Interviewer: An arginine on a target helix faces the binder at this site on RutF, a Bauldia NADH-FMN oxidoreductase of the flavin reductase (DIM6/NTAB) family.

The target is MGVMSTALAAVDLDDMPHDFRLAMRNLAAGVSIVTTGEGRGRAGLTATSVNSLSIDPPCLLVCIGRASGTLAALQKNRSFGVSVLDAGQQAIAERFAGNGGQHGAARFNGFDWTTGVTGAPLAEGALSAFDCTLETLVEWHSHAIVVGRVRSVHTNEGAAPLTYWRGGYGSFDPQAG

The starting minibinder is MSEMNRKYLSVLYAYMEDAEEALGQIDNAYDRTNFMDPWNPKLALLEELKIAVEEGASVETVRSIVEALMQ

Predicted starting complex, target first:
């Protein structure tokens, strides 16, 4: 028991950031996009770190890398959207993860958007879309914890959530099995 | 604009014609790391770039890293 714990700790110390990322891939997650801004100033990214935080008042959080242009835009705009993607929306998830080379406002091309009451873009067809004002932002090493106060919510029946696990996209069917 | 992005731009504008495109591709590479995916082939280059900019490395050093990221 103690020998196994000591051996695992020693291995982890030599390449912990890599080992940490490998271990985190086992945490299956729903896929969302975080979006902010207007027109040519729009920015957004794909995230698997969205979580509920408070029911009353309704708040959520998301962790975003400190070097992200989307984080900088979100902080300046003080508003953002979180769109929880449907399984059919993998193309949006890939675009907003930087696949295909489009960046900044160009990421929004080819998809349909609505505008929240905060001004934030929200993906049409998302299972849930949360329209948020920035309540607080805490920088913490490589990332920032972004807390949003939810001002409005839109939902769609959809088919299934888009999920991410071990580098691959998938879906979840709760009636399977 | 993030502090790191401002630092990249200040170097890129001095020495590269496509500074805005280069910054966009740096941003794309960072966004791919948000999945905690160790198979991102540009992760090492991104860490190199962060260190180089923070330590005030030469323009040639920063440019070569950015050019590798853009491939």
């Amino acid at each position: 028991m103690g020998v196994m714990s000591t051996a695992l700790a020693a291995v982890d110390l030599d390449d912990m950031p890599h080992d940490f990322r490998l271990a985190m891939r086992n945490l299956a997650a729903g896929v969302s996009i975080v979006t902010t801004g207007e027109g040519r100033g729009r920015a957004g990214l794909t995230a698997t770190s969205v979580n509920s935080l408070s029911i009353d008042p309704p708040c959520l959080l998301v962790c975003i890398g400190r070097a992200s242009g989307t984080l900088a835009a979100l902080q300046k705009n003080r508003s953002f959207g979180v769109s929880v993607l449907d399984a059919g929306q993998q193309a949006i998830a890939e675009r907003f993860a930087g696949n295909g080379g489009q960046h900044g406002a160009a990421r929004f091309n080819g998809f349909d958007w609505t505008t929240g009451v905060t001004g934030a873009p929200l993906a049409e067809g998302a299972l849930s879309a949360f329209d948020c004002t920035l309540e607080t932002l805490v920088e913490w090493h490589s990332h920032a914890i972004v807390v949003g106060r939810v001002r409005s919510v839109h939902t769609n029946e959809g088919a299934a959530p888009l999920t991410y696990w071990r580098g691959g996209y998938g879906s979840f069917d709760p009636q399977a099995g | 604009m993030s502090e790191m992005n401002r630092k990249y731009l200040s170097v890129l504008y001095a020495y590269m014609e496509d500074a805005e495109e280069a910054l966009g591709q740096i941003d794309n590479a960072y966004d791919r790391t948000n999945f905690m995916d160790p198979w991102n082939p540009k992760l090492a280059l991104l860490e190199e770039l962060k260190i180089a900019v923070e330590e005030g490395a030469s323009v040639e050093t920063v440019r070569s890293i950015v050019e590798a990221l853009m491939q």

How do they meet?

Designer: All structures and binding effects here are computed, not measured. That arginine, target R107, meets N28 and D31 on binder helix 2. Binder F35 rests against target T46, T48, A97 and Y164, and the following loop lies along target R21 and R25.

Interviewer: What do the binder replacements N28→D and Y30→V do?

Designer: They are predicted to improve binding greatly, giving a new running best. The pose shifts, and D28 trades hydrogen bonds to the target backbone for one to target H103. Binder D28 and D27 both gain salt bridges to target R107, while V30 keeps contact with target A67. Charge pairing plausibly helps, though neither replacement is isolated.

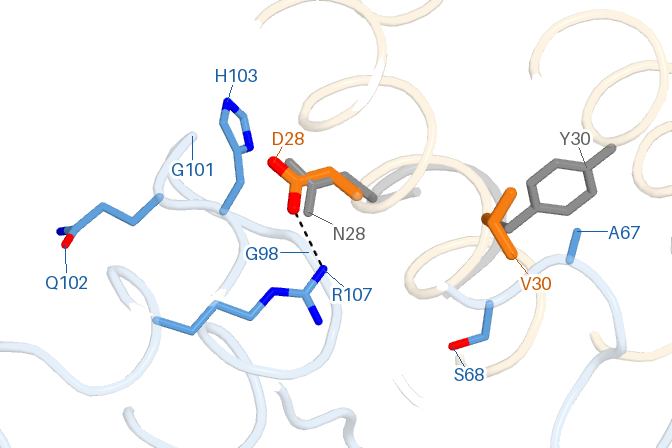
N28→D and Y30→V, with old side chains gray, new ones orange, and target residues including A67, H103 and R107 blue. In every panel, a dashed line is a polar contact in that particular model; a bond that most other predictions lack is treated as absent in the text.

Interviewer: And D31→M, with D37→Q in the loop?

Designer: The calculation strongly disfavors them, and the design has no reliable placement. Binder D31 and D37 pair with target R107 and R21 respectively, salt bridges that neutral side chains cannot supply.

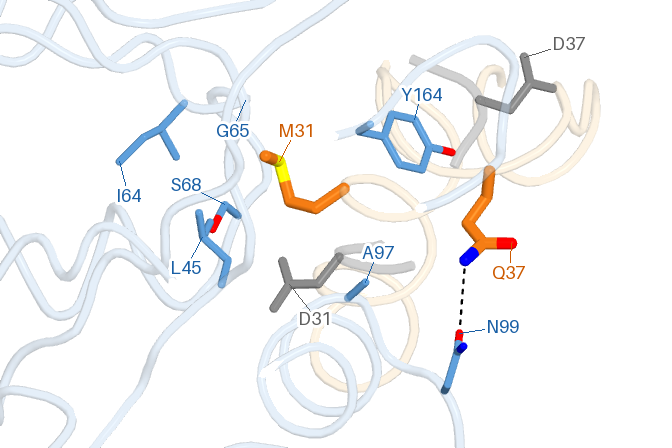
D31→M and D37→Q, with target L45, S68 and Y164.

Interviewer: What about V30→F and the loop replacement N40→E?

Designer: They are predicted to impair binding severely. Position 30 still meets target A67, and position 40 still grazes target R21. The pose shifts, perhaps to accommodate the ring, and binder D31 loses its hydrogen bond to target S68.

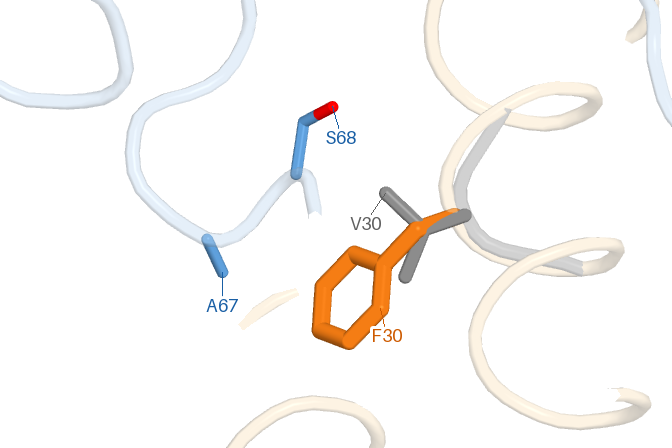
V30→F, with target A67 and S68.

Interviewer: M36→E at the end of helix 2, with E47→Q in helix 3?

Designer: Predicted binding is about unchanged, so the running best stays. Position 36 remains peripheral. Q47 keeps contact with target A67 but gives up the salt bridge to target R66, and binder R32 loses its bridge to target E94, suggesting neither is essential.

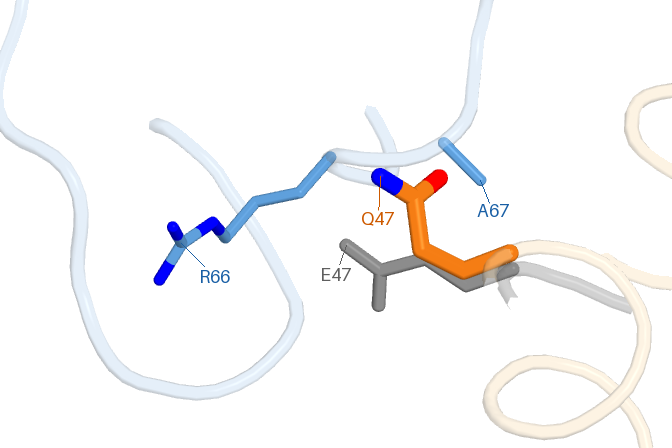
E47→Q, with target R66 and A67.

Interviewer: How do M36→V and W39→L fare?

Designer: The calculation favors them, and both carry forward. V36 only skims the target, as methionine does. In the loop, L39 keeps tryptophan's contacts with target F20, R21 and M24 but loses target H143. Leucine seems sufficient for this largely nonpolar patch, though the contacts don't explain the gain.

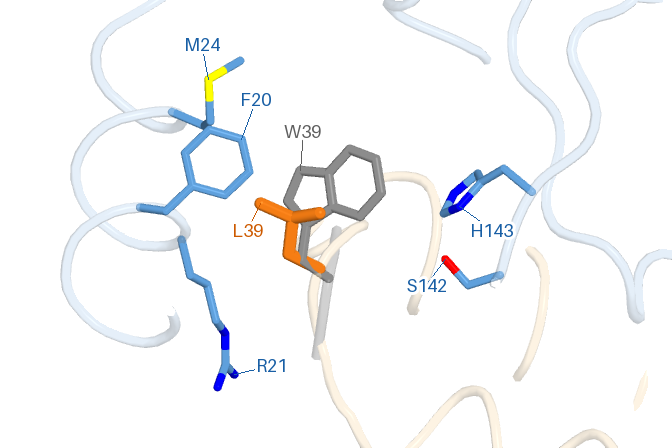
W39→L, with target F20, R21, M24 and H143.

Interviewer: D28→Y with N34→L, both in helix 2?

Designer: This design is heavily disfavored by the calculation, and its pose is uncertain. Tyrosine lacks the charge D28 offers target R107, and leucine cannot reproduce N34's hydrogen bond to target H143. Either loss could matter.

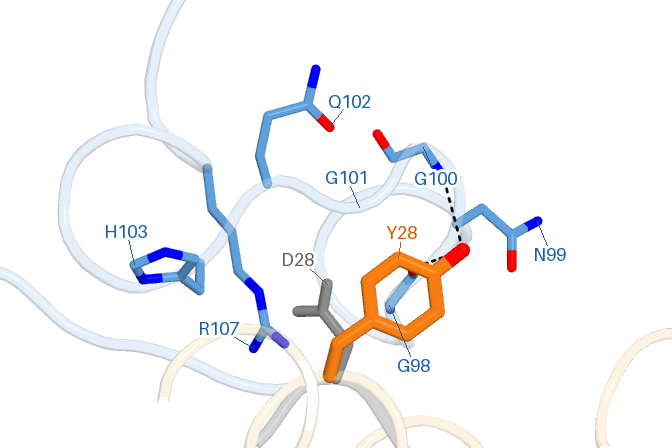
D28→Y, with target G98, H103 and R107.

Interviewer: On the same helix, G24→Q and R32→L?

Designer: Predicted binding is sharply impaired, with no dependable pose. In the running best, G24's backbone hydrogen-bonds to target H103, and R32 pairs with target E94. Glutamine might crowd that close approach, while leucine removes the charge.

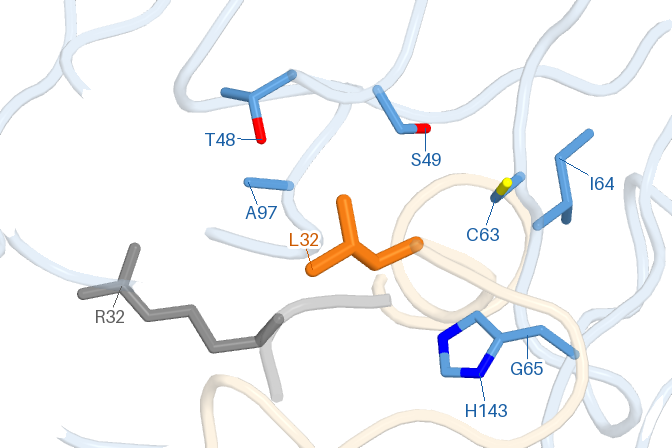
R32→L laid onto the earlier pose, with target T48, A97 and H143.

Interviewer: What follows from L39→S and E47→F?

Designer: They are predicted to impair binding. Small, polar S39 loses target M24, probably leaving the nonpolar patch less covered. F47 stays against target A67 but cannot form glutamate's salt bridge to target R66.

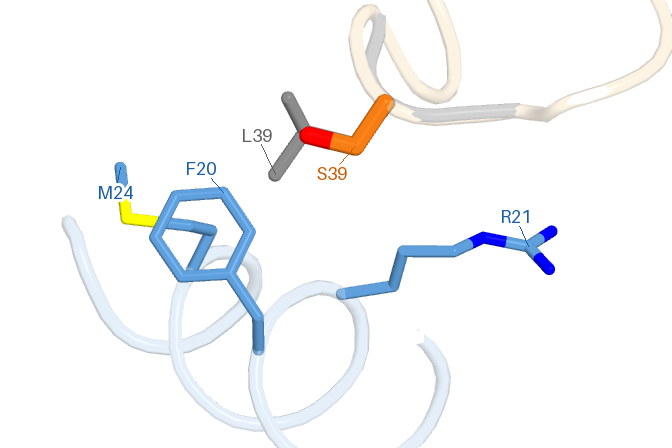
L39→S, with target F20, R21 and M24.

Interviewer: And Q25→T with N34→Y, in helix 2?

Designer: The calculation strongly disfavors the pair. Position 25 still brushes target H103. Y34 exchanges the hydrogen bond to target H143 for one to target C63's backbone and lies against target I64, G65 and H143. Meanwhile, binder V30 and D31 lose contacts with target S68, so the added bulk may unsettle its neighbors.

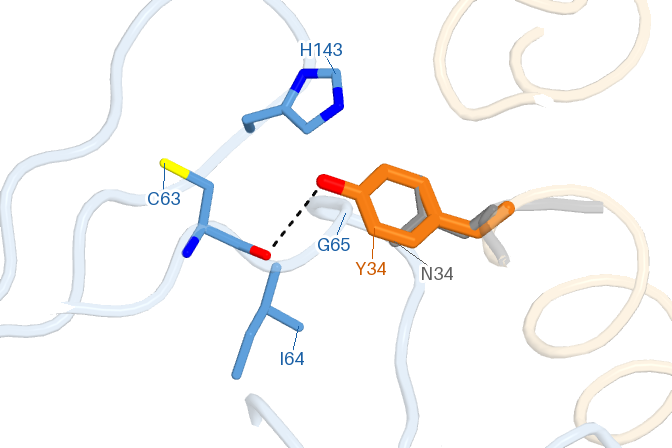
N34→Y, with target C63, I64, G65 and H143.

Interviewer: What about D27→E and N34→D?

Designer: These are predicted to impair binding greatly. The pose moves, and the longer E27 loses both the salt bridge to target R107 and the hydrogen bond to target G69's backbone. D34 loses target H143 and finds no stable partner. Similar side chains are apparently not interchangeable in at least one of these positions.

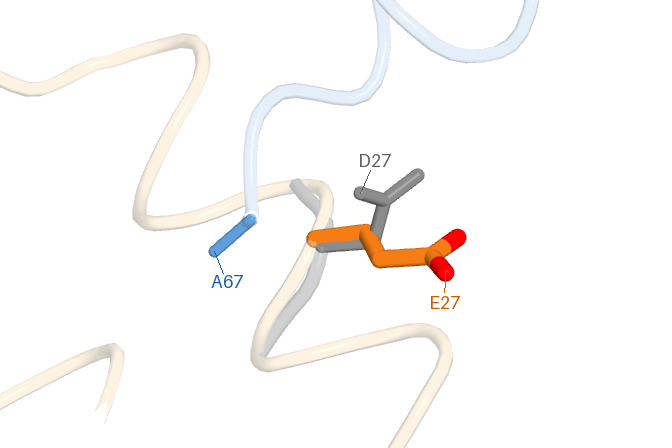
D27→E, with target A67 and the old binder laid onto the new pose.

Interviewer: D31→E, with K50→S in helix 3?

Designer: The design is strongly disfavored by the calculation and cannot be placed reliably. Glutamate keeps the charge but may be too long for D31's niche among target L45, S68 and R107. Serine probably cannot reach target A67's backbone as K50 does.

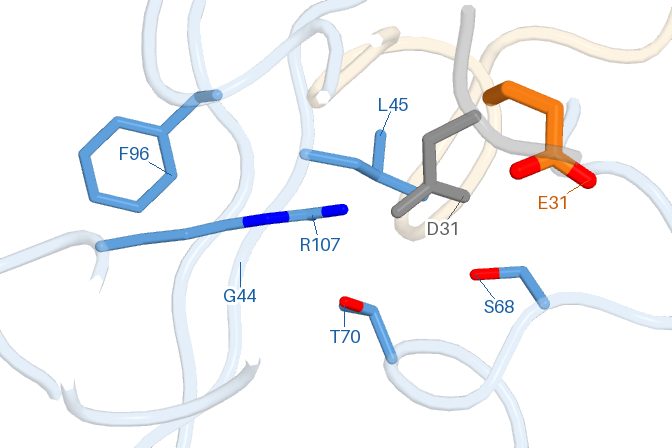
D31→E laid onto the earlier pose, with target L45, S68 and R107.

Interviewer: Suppose D28→S accompanies R32→L?

Designer: Binding is predicted to suffer badly, and the pose is unresolved. The replacements remove the charges that pair with target R107 and E94 respectively. Both designs containing L32 fare poorly, but neither isolates it.

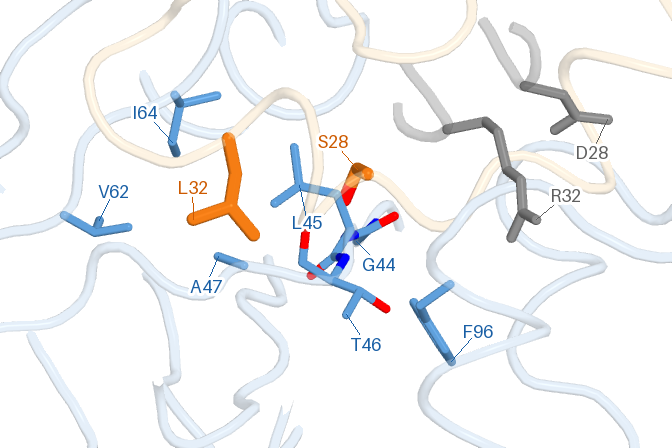
D28→S and R32→L laid onto the earlier pose, with target L45, T46 and F96.

Interviewer: How about V30→Y and V36→E?

Designer: They are predicted to improve binding, and this becomes the running best. The restored tyrosine keeps valine's contacts with target A67 and S68, reaches target G65, and hydrogen-bonds to the backbone of target R66 and A67. E36 remains at the margin, near target R25 and Y164, so Y30 is the likelier contributor. The gain comes despite binder R32 losing its salt bridge.

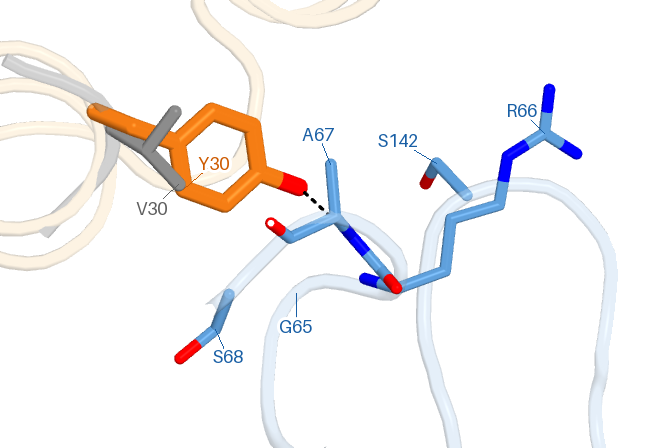
V30→Y, with target G65, R66, A67 and S68.

Interviewer: E21→K and F35→N, in helix 2?

Designer: The calculation disfavors them by a wide margin. K21 loses glutamate's hydrogen bond to target H103. Where F35 spans target T46, T48, A97, Y164 and Y169, asparagine reaches only A97, presumably leaving that pocket underfilled.

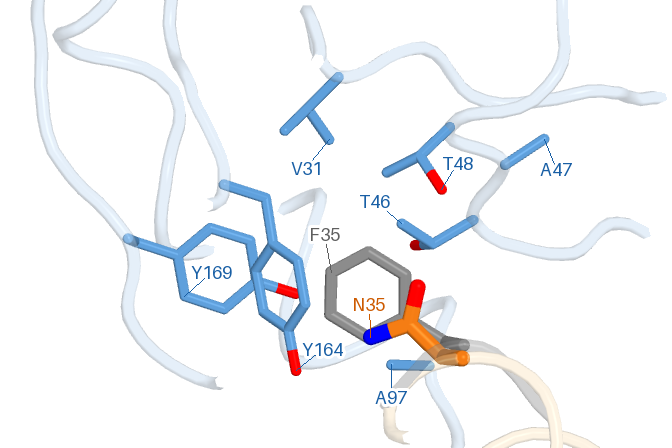
F35→N, with target T46, T48, A97, Y164 and Y169.

Interviewer: What happens with D27→A and D31→I?

Designer: Predicted binding falls steeply, with no trustworthy pose. Both aspartates pair with target R107, and nonpolar replacements would leave its charge less well compensated.

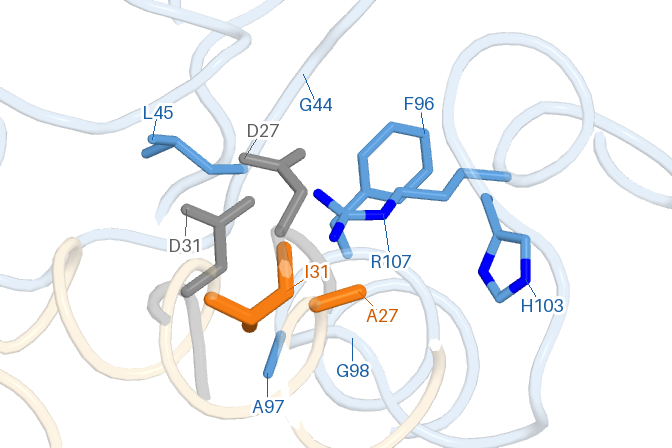
D27→A and D31→I laid onto the earlier pose, with target L45, H103 and R107.

Interviewer: And D27→H with Y30→S?

Designer: They are strongly disfavored by the calculation, leaving the placement in doubt. Histidine offers target R107 no negative charge, and serine is probably too short to follow the target's G65 to S68 stretch as tyrosine does.

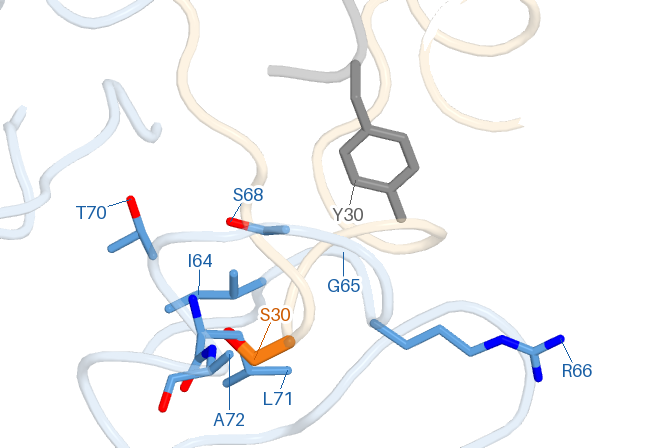
Y30→S laid onto the earlier pose, with target G65, R66 and S68.

Interviewer: D27→A with R32→W?

Designer: This pair is predicted to impair binding severely, and no clear pose emerges. Alanine removes the carboxylate that meets target G69 and R107. Binder R32 now bonds to target A97 backbone to backbone, which tryptophan could also do, though its bulk might interfere.

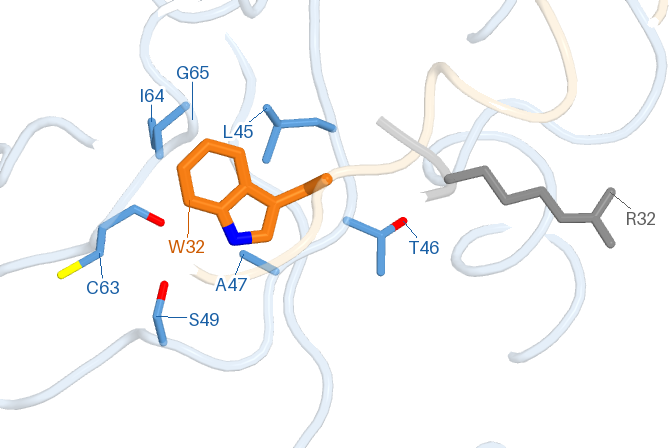
R32→W laid onto the earlier pose, with target L45, T46 and I64.

Interviewer: Which design is best overall?

Designer: The one carrying N28→D, M36→E and W39→L, with Y30 restored, which is predicted to bind far better than the start.

Its sequence is MSEMNRKYLSVLYAYMEDAEEALGQIDDAYDRTNFEDPLNPKLALLEELKIAVEEGASVETVRSIVEALMQ

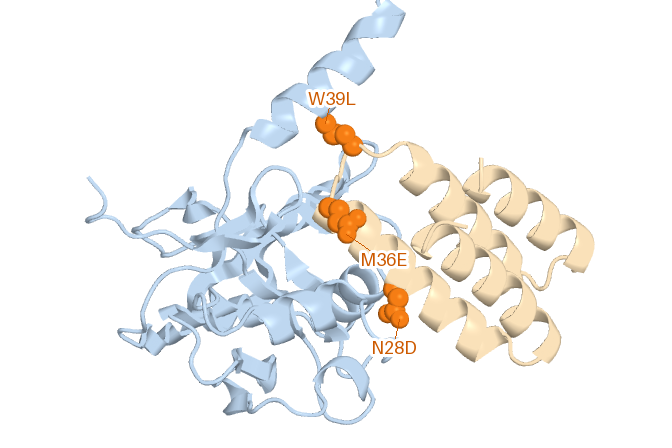
The final complex, with the target pale blue, the binder pale orange, and side chains that differ from the start as orange spheres.

Interviewer: What does this target want from a binder?

Designer: The predictions favor short acidic side chains at binder 27, 28 and 31 around target R107, with binder E21 and D28 hydrogen-bonding to target H103. They favor tyrosine at 30 along the target backbone, asparagine at 34 beside target H143, phenylalanine at 35 against target Y164 and Y169, and leucine at 39 over target F20 and M24. Binder D37 and E47 add outlying salt bridges, while position 36 seems tolerant.

Replacements come in pairs, so these individual preferences are inferences. Still, the predictions argue against neutralizing or lengthening the central aspartates, adding bulk or charge at 34, making 32 hydrophobic, or putting small polar residues at 30, 35 or 39.